Mutating a nanobody against a Neobacillus helix-turn-helix regulator

The surface this nanobody covered, on a helix-turn-helix transcriptional regulator from Neobacillus, was a patch of helices and connecting loops. It combined tyrosines, leucines and small side chains with aspartates and lysines.

Target sequence: MDYYSHLDFGKALKKLRKERNLSQEKLADLSGLDRSYISILERNLKLPSLYTILALATGLGIKASEFIMEMEKIQYLIE

Starting nanobody: EVQLVESGGGLVQPGGSLRLSCAASGSLSGIIFMAWYRQAPGKGRELVAGIEIDGFTSYADSVKGRFTISRDNAKNTLYLQMNSLRPEDTAVYYCAFRKLDLVRRRIDRYWGQGTLVTVSS

The two are predicted to dock like this:
């Protein structure tokens, strides 16, 4: 099982959003995405495309590399 | 940039159908969200239907089951098939695209000029 099969995208997204005191509606607005789509992603009901990750990072005010790093950190802290 | 031109609006009887088209041109790399909005007289602009870059679609509750959003990537055209039209669907319909600018780390928003749909008996 490769390293990326254990990453929890939805948990990372929710953590980053809440740390910045953003509602799902506000993050959707800042990312140019639909609020219902943010909800779907946070519930791990759909895996995001690369462009979706880049849009979310833009809305969060971070680089996409920082987003990926936070996903990896969350995984290591759980273990 | 991005230019959006809507077409397909008109006058239709209740129960009828229309198909709206939005032809997109210009610099189209980085488009992440494509949608139809509408604005009835005296009301705010509301989302009718949207499609994300990965194909996830969303609809306003008032149009679910009656309207279908789709796109033709080869023609760079966004469609809205509107069936079982009602008088309350009367509005100016706007095409909207959102583009990710990775260099400037921002989301650019583009709108068409709108196309009028009138549903009356």
């Amino acid at each position: 099982m490769d390293y990326y099969s254990h990453l929890d995208f939805g948990k990372a997204l929710k953590k980053l959003r809440k740390e910045r005191n953003l509602s799902q509606e506000k993050l959707a607005d800042l990312s140019g995405l639909d609020r219902s789509y943010i909800s779907i992603l946070e519930r791990n009901l759909k895996l995001p495309s690369l462009y979706t990750i880049l849009a979310l990072a833009t809305g969060l005010g971070i680089k996409a590399s920082e987003f990926i790093m936070e996903m990896e950190k969350i995984q290591y802290l759980i273990e | 940039e991005v230019q959006l031109v809507e077409s397909g609006g008109g006058l239709v009887q209740p129960g009828g159908s229309l198909r709206l088209s939005c032809a997109a041109s210009g610099s189209l790399s980085g488009i992440i969200f494509m949608a139809w909005y509408r604005q009835a007289p005296g009301k705010g602009r509301e989302l009718v239907a949207g499609i994300e870059i990965d194909g996830f679609t969303s609809y306003a509750d008032s149009v679910k089951g009656r309207f279908t959003i789709s796109r033709d990537n080869a023609k760079n055209t966004l469609y809205l098939q509107m069936n079982s039209l009602r008088p309350e669907d009367t509005a100016v319909y706007y095409c909207a695209f959102r583009k990710l600018d990775l260099v400037r780390r921002r989301i650019d928003r583009y709108w068409g000029q709108g196309t009028l749909v009138t549903v009356s008996s």

All structures and binding outcomes here came from prediction, not measurement. Numbering is sequential along each chain, with no antibody scheme, and residues belong to the nanobody unless marked as the target's. Each variant was compared with its parent, the best design up to that point.

R98K, in CDR3, lowered predicted affinity. The arginine had rested against target G32 and hydrogen-bonded to its backbone. The lysine variant could not be placed reliably, but since it kept the charge, arginine's reach or its guanidinium group probably mattered.

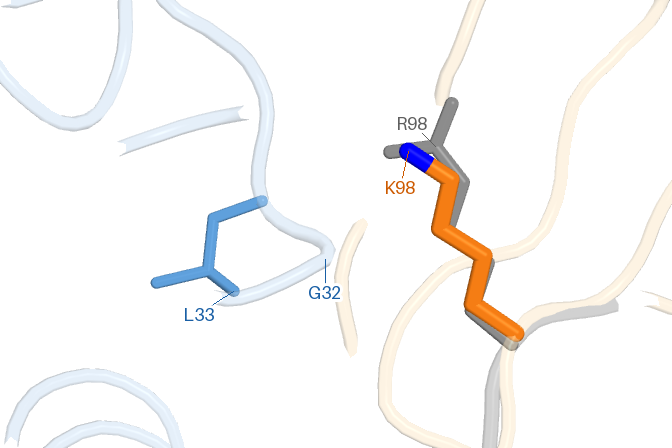
R98K beside target G32 and L33, with the old side chain gray, the new one orange and target residues blue. Each close-up shows one of several predicted models, with close polar atoms joined by dashes; the text goes by what most predictions agree on, which may be fewer bonds.

With I53T+D54V, in CDR2, predicted affinity fell sharply. I53 had lain against target Y51, while D54 had hydrogen-bonded to target Y37 and touched target K46. No dependable pose emerged. Threonine is less hydrophobic than isoleucine and valine's side chain cannot hydrogen-bond, so either mutation could have been responsible.

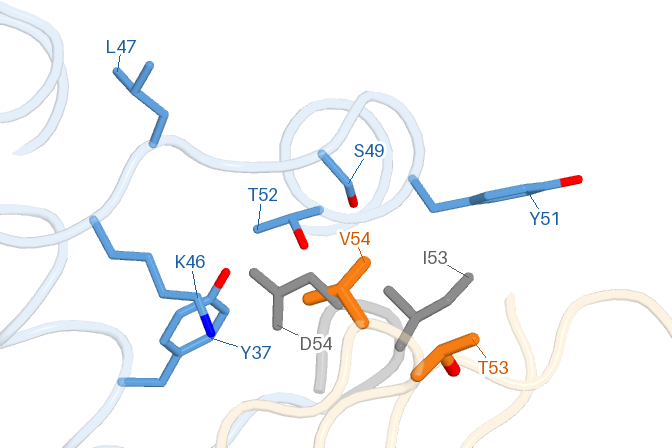
I53T+D54V near target Y37, K46 and Y51.

E52M+D54H also brought a large fall in predicted affinity. E52, in CDR2, had contacted target L33 and Y37 and hydrogen-bonded to the backbone of target D34. Two carboxylates were removed together and the resulting geometry was uncertain, so their effects could not be separated.

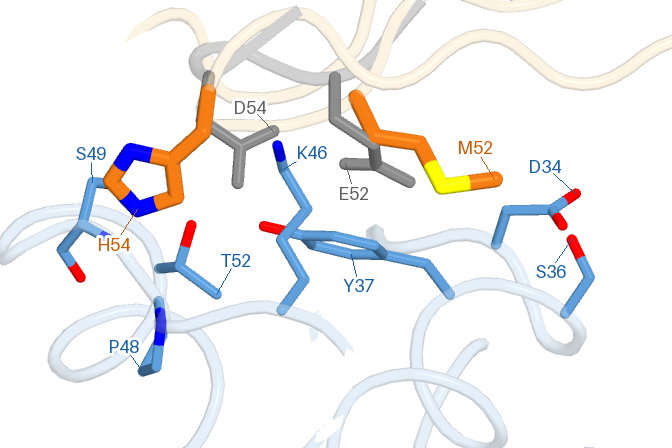
E52M+D54H superimposed on the parent's pose, near target D34, Y37 and K46.

R106G left predicted affinity about level. Arginine and glycine alike only grazed target T58, suggesting that this CDR3 side chain contributed little. E52 lost its contact with target L33 at no evident cost, and the parent was retained.

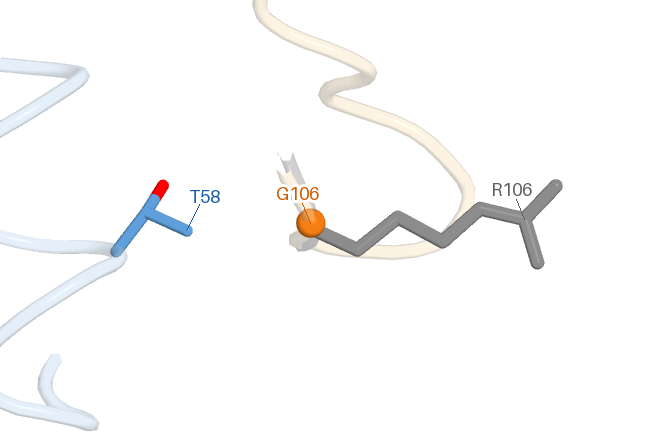
R106G beside target T58.

For E52Y, predicted affinity dropped steeply. The glutamate had fitted beside target L33, D34 and Y37, where a rigid aromatic ring may have been too bulky, though there was no trustworthy pose to confirm it.

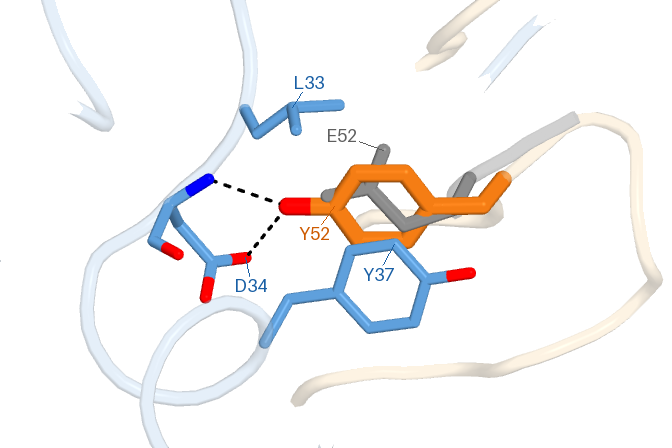
E52Y with target L33, D34 and Y37.

I107Y, in CDR3, reduced predicted affinity. Isoleucine had sat against target S31 and G32, small residues that let a partner approach the backbone closely. Tyrosine's placement was unresolved, and it may have needed more room than that spot offered.

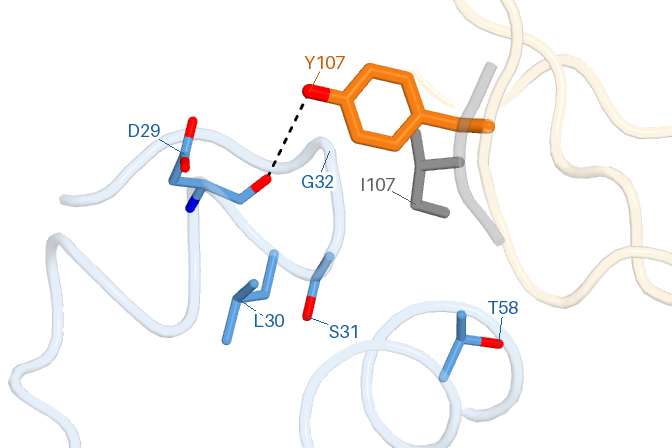
I107Y near target S31, G32 and T58.

E52N raised predicted affinity and became the parent. Asparagine kept the contact with target Y37 but gave up target L33 and the backbone hydrogen bond to target D34. Those losses do not explain a gain. Possibly it helped to remove a negative charge near target D34, or the shorter side chain let CDR2 settle differently.

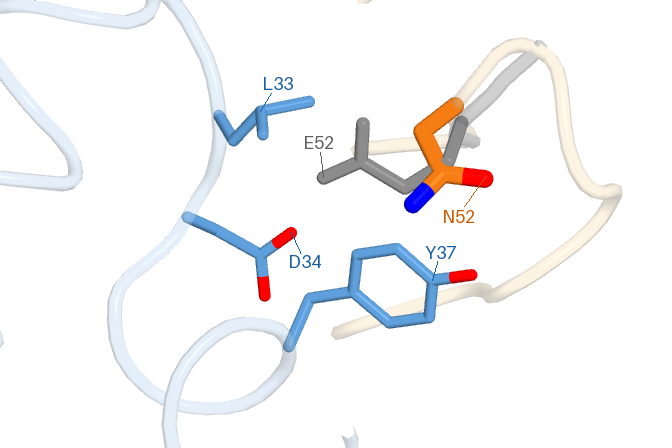
E52N with target L33, D34 and Y37.

R105Q made no appreciable difference to predicted affinity and was not kept. This CDR3 arginine had hydrogen-bonded to the backbone of target I62, whereas glutamine merely brushed target T58. The bond therefore seemed dispensable.

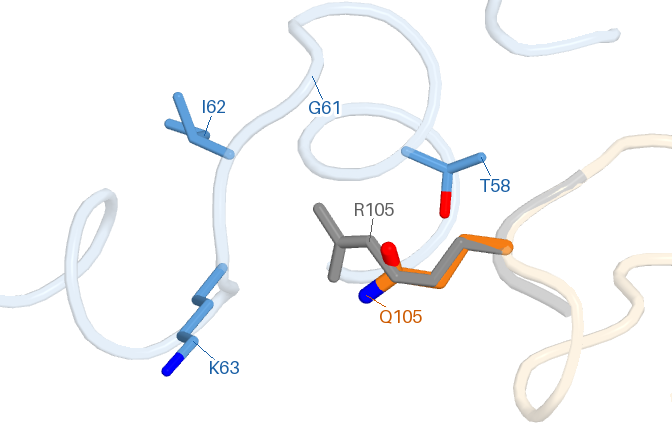
R105Q near target T58, I62 and K63.

D54F+L100M sent predicted affinity far down. In this parent, D54 hydrogen-bonded to target Y37, S49 and T52, as well as the backbone of target S49. L100, in CDR3, nestled against target Y51, L54, A55 and T58. The variant had no reliable pose. Phenylalanine could not have supplied those hydrogen bonds, but methionine may also have fitted less well than leucine.

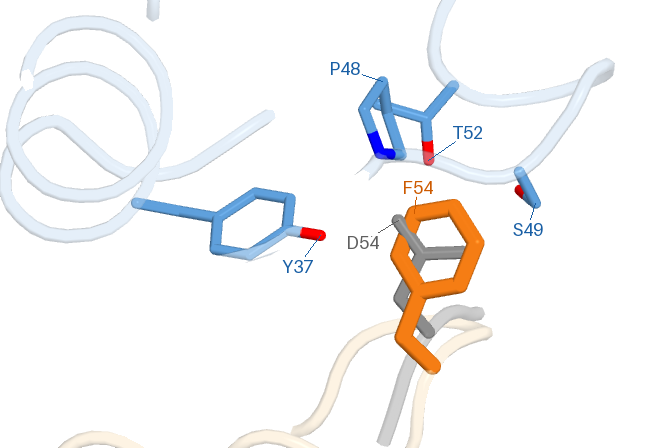
D54F superimposed on the parent's pose, with target Y37, P48, S49 and T52.

With F56D+R105G, predicted affinity fell. The CDR2 phenylalanine had covered target S36, Y37 and I40. Aspartate still touched target Y37 and formed a salt bridge with target K46, while G105 lost the bond to target I62. The neutral R105Q result suggested that the missing ring was the costlier change, although glycine could also have loosened CDR3.

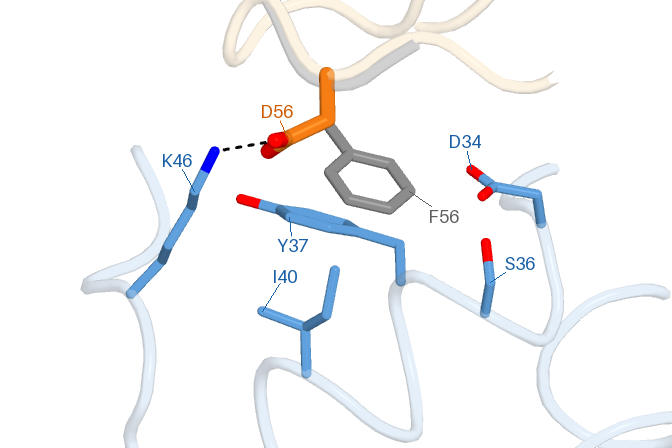
F56D near target S36, Y37, I40 and K46.

S29F+G30I, in CDR1, produced a rise in predicted affinity, and both mutations were carried forward. S29 had made no consistent contact and G30 had only skimmed target Y51. Both new side chains lay against that tyrosine, and R105 gained a contact with target K63. Burying more of the aromatic ring plausibly helped, but neither mutation was tested alone.

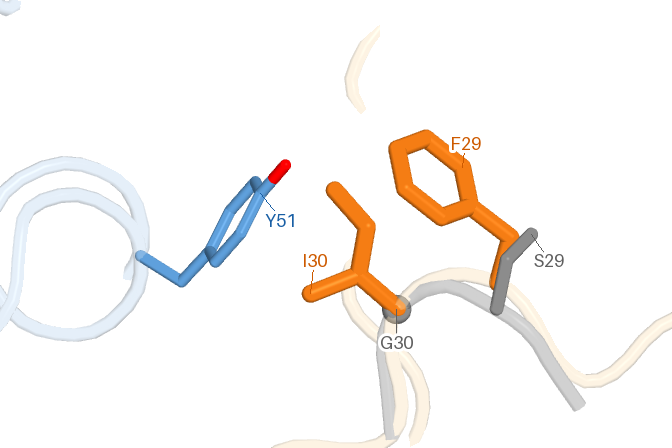
S29F+G30I beside target Y51.

N52T lowered predicted affinity. Threonine touched target Y37 as asparagine had, yet F29 lost its contact with target Y51. The branched side chain may have shifted the neighbouring loops, and being small and neutral was apparently not sufficient here.

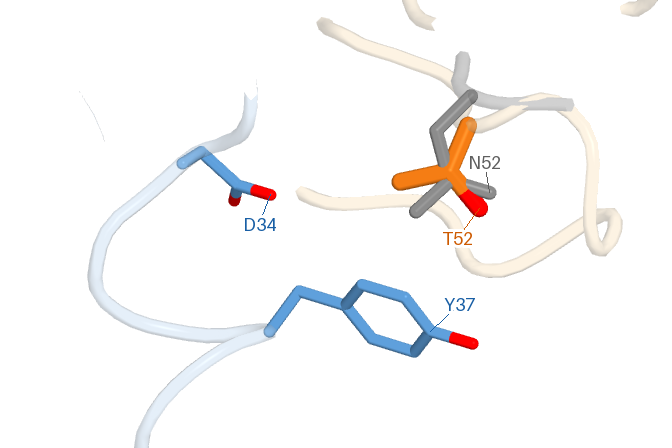
N52T with target D34 and Y37.

After I32F+D54W, predicted affinity plunged. I32, in CDR1, had contacted target G32 and A55, and D54 had held its hydrogen bonds to target Y37, S49 and T52. The new contacts could not be established. Crowding by either ring, or loss of those bonds, could have accounted for the result.

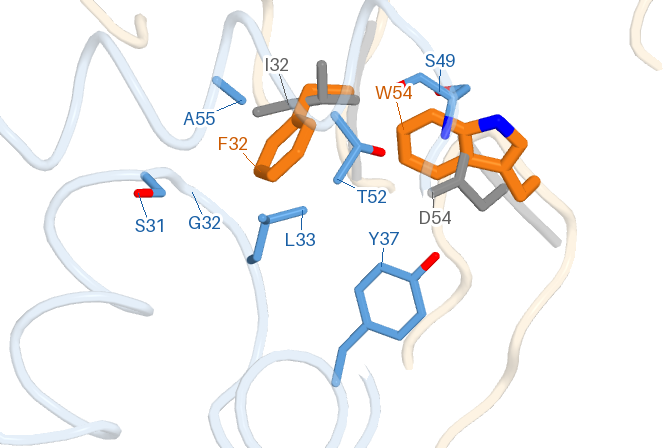
I32F+D54W superimposed on the parent's pose, near target G32, Y37, S49, T52 and A55.

D54G by itself caused a steep fall in predicted affinity and left no well-defined complex. This variant isolated position 54. Glycine adds no bulk, so the likeliest cause was loss of the carboxylate that accepted hydrogen bonds from the hydroxyls of target Y37, S49 and T52, perhaps compounded by a floppier loop.

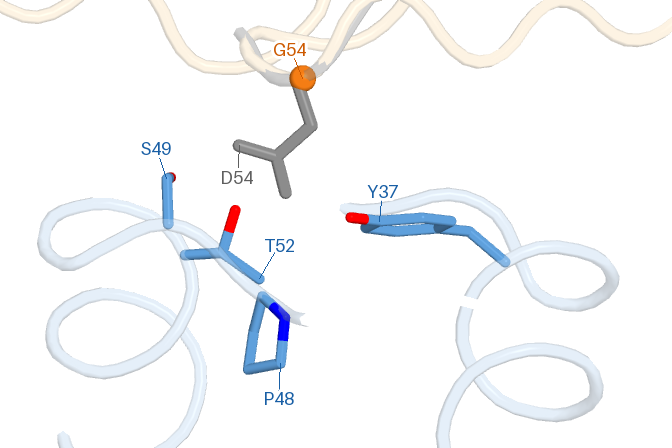
D54G with target Y37, P48, S49 and T52.

The reversion N52E brought predicted affinity down. Glutamate recovered its contact with target L33 and its bond to the backbone of target D34, but F29 parted from target Y51 and R105 from target K63. This agreed with the earlier preference for asparagine, even though glutamate made more local contacts.

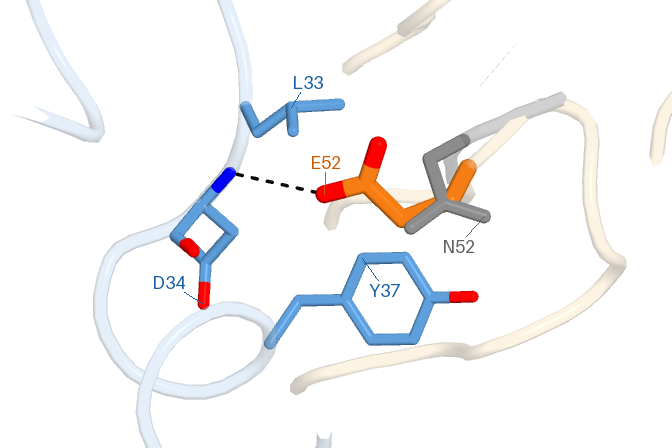
N52E with target L33, D34 and Y37.

I53V+D54K cut predicted affinity heavily, and no convincing pose was found. Valine shortened the side chain that had met target Y51, while lysine put a long, positive hydrogen-bond donor where a short acceptor had been. Given D54G, losing the aspartate was probably enough, and the valine's effect remained unknown.

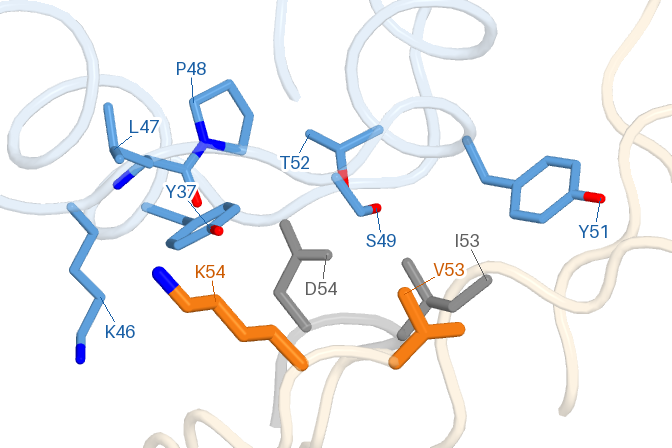
I53V+D54K superimposed on the parent's pose, near target Y37, S49, Y51 and T52.

With F33R, in CDR1, predicted affinity rose, and the mutation was kept. In the parent, phenylalanine made only glancing contact with target G32. Arginine ran along target G32, L33 and D34 and formed a salt bridge with that aspartate, a likely source of the gain. Nearby, I32 exchanged target G32 for target L33 and Y51, and R98 moved its hydrogen bond from the backbone of target G32 to that of target D29.

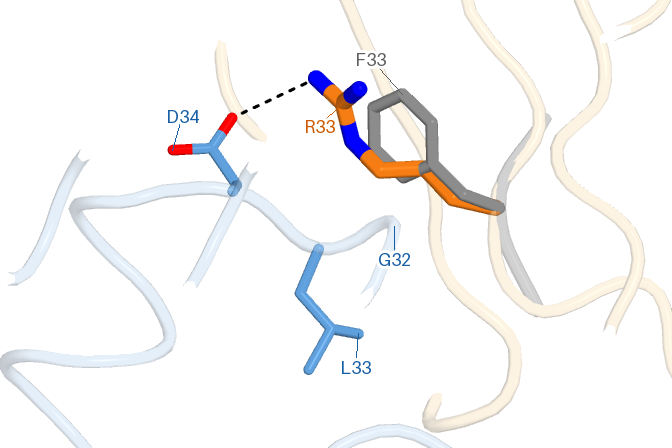
F33R with target G32, L33 and D34.

The best design overall was S29F+G30I+F33R+E52N. Its predicted affinity was far above the starting nanobody's, with moderate confidence in the modelled interface.

Final sequence: EVQLVESGGGLVQPGGSLRLSCAASGSLFIIIRMAWYRQAPGKGRELVAGINIDGFTSYADSVKGRFTISRDNAKNTLYLQMNSLRPEDTAVYYCAFRKLDLVRRRIDRYWGQGTLVTVSS

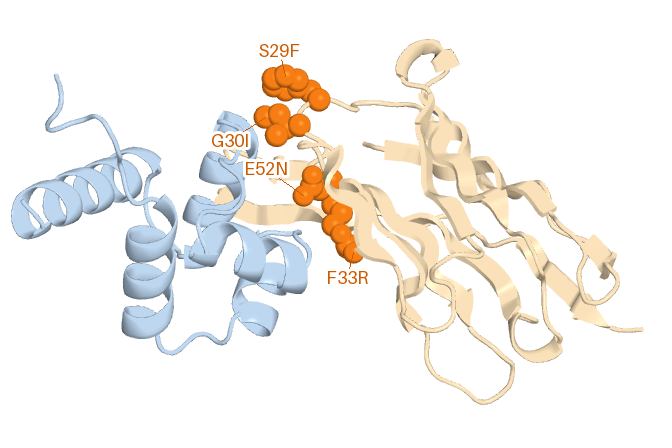
The whole final complex, with the target pale blue, the nanobody pale orange and side chains that differ from the start as orange spheres.

For this target, the predictions most clearly favored aspartate at 54, hydrogen-bonded to target Y37, S49 and T52. Next to it, asparagine at 52 did better than glutamate or threonine. Arginines suited the target's acidic stretch, with R33 pairing with target D34 and R98 reaching the nearby backbone. R109 paired with target D29, though it was never varied.

The favored design also gave the target hydrophobic cover: I30, I32 and I53 around target Y51, F56 over target Y37 and I40, and L100, L102 and I107 along the helix bearing target L54, A55 and T58. Most of these were not tested individually, and F29, which arrived with I30, was not among the final contacts. The arginines at 105 and 106 looked replaceable. The predictions argued against replacing D54, putting tyrosine at 52 or 107, or substituting lysine for R98, and, less certainly, against trading the F56 ring for a charge.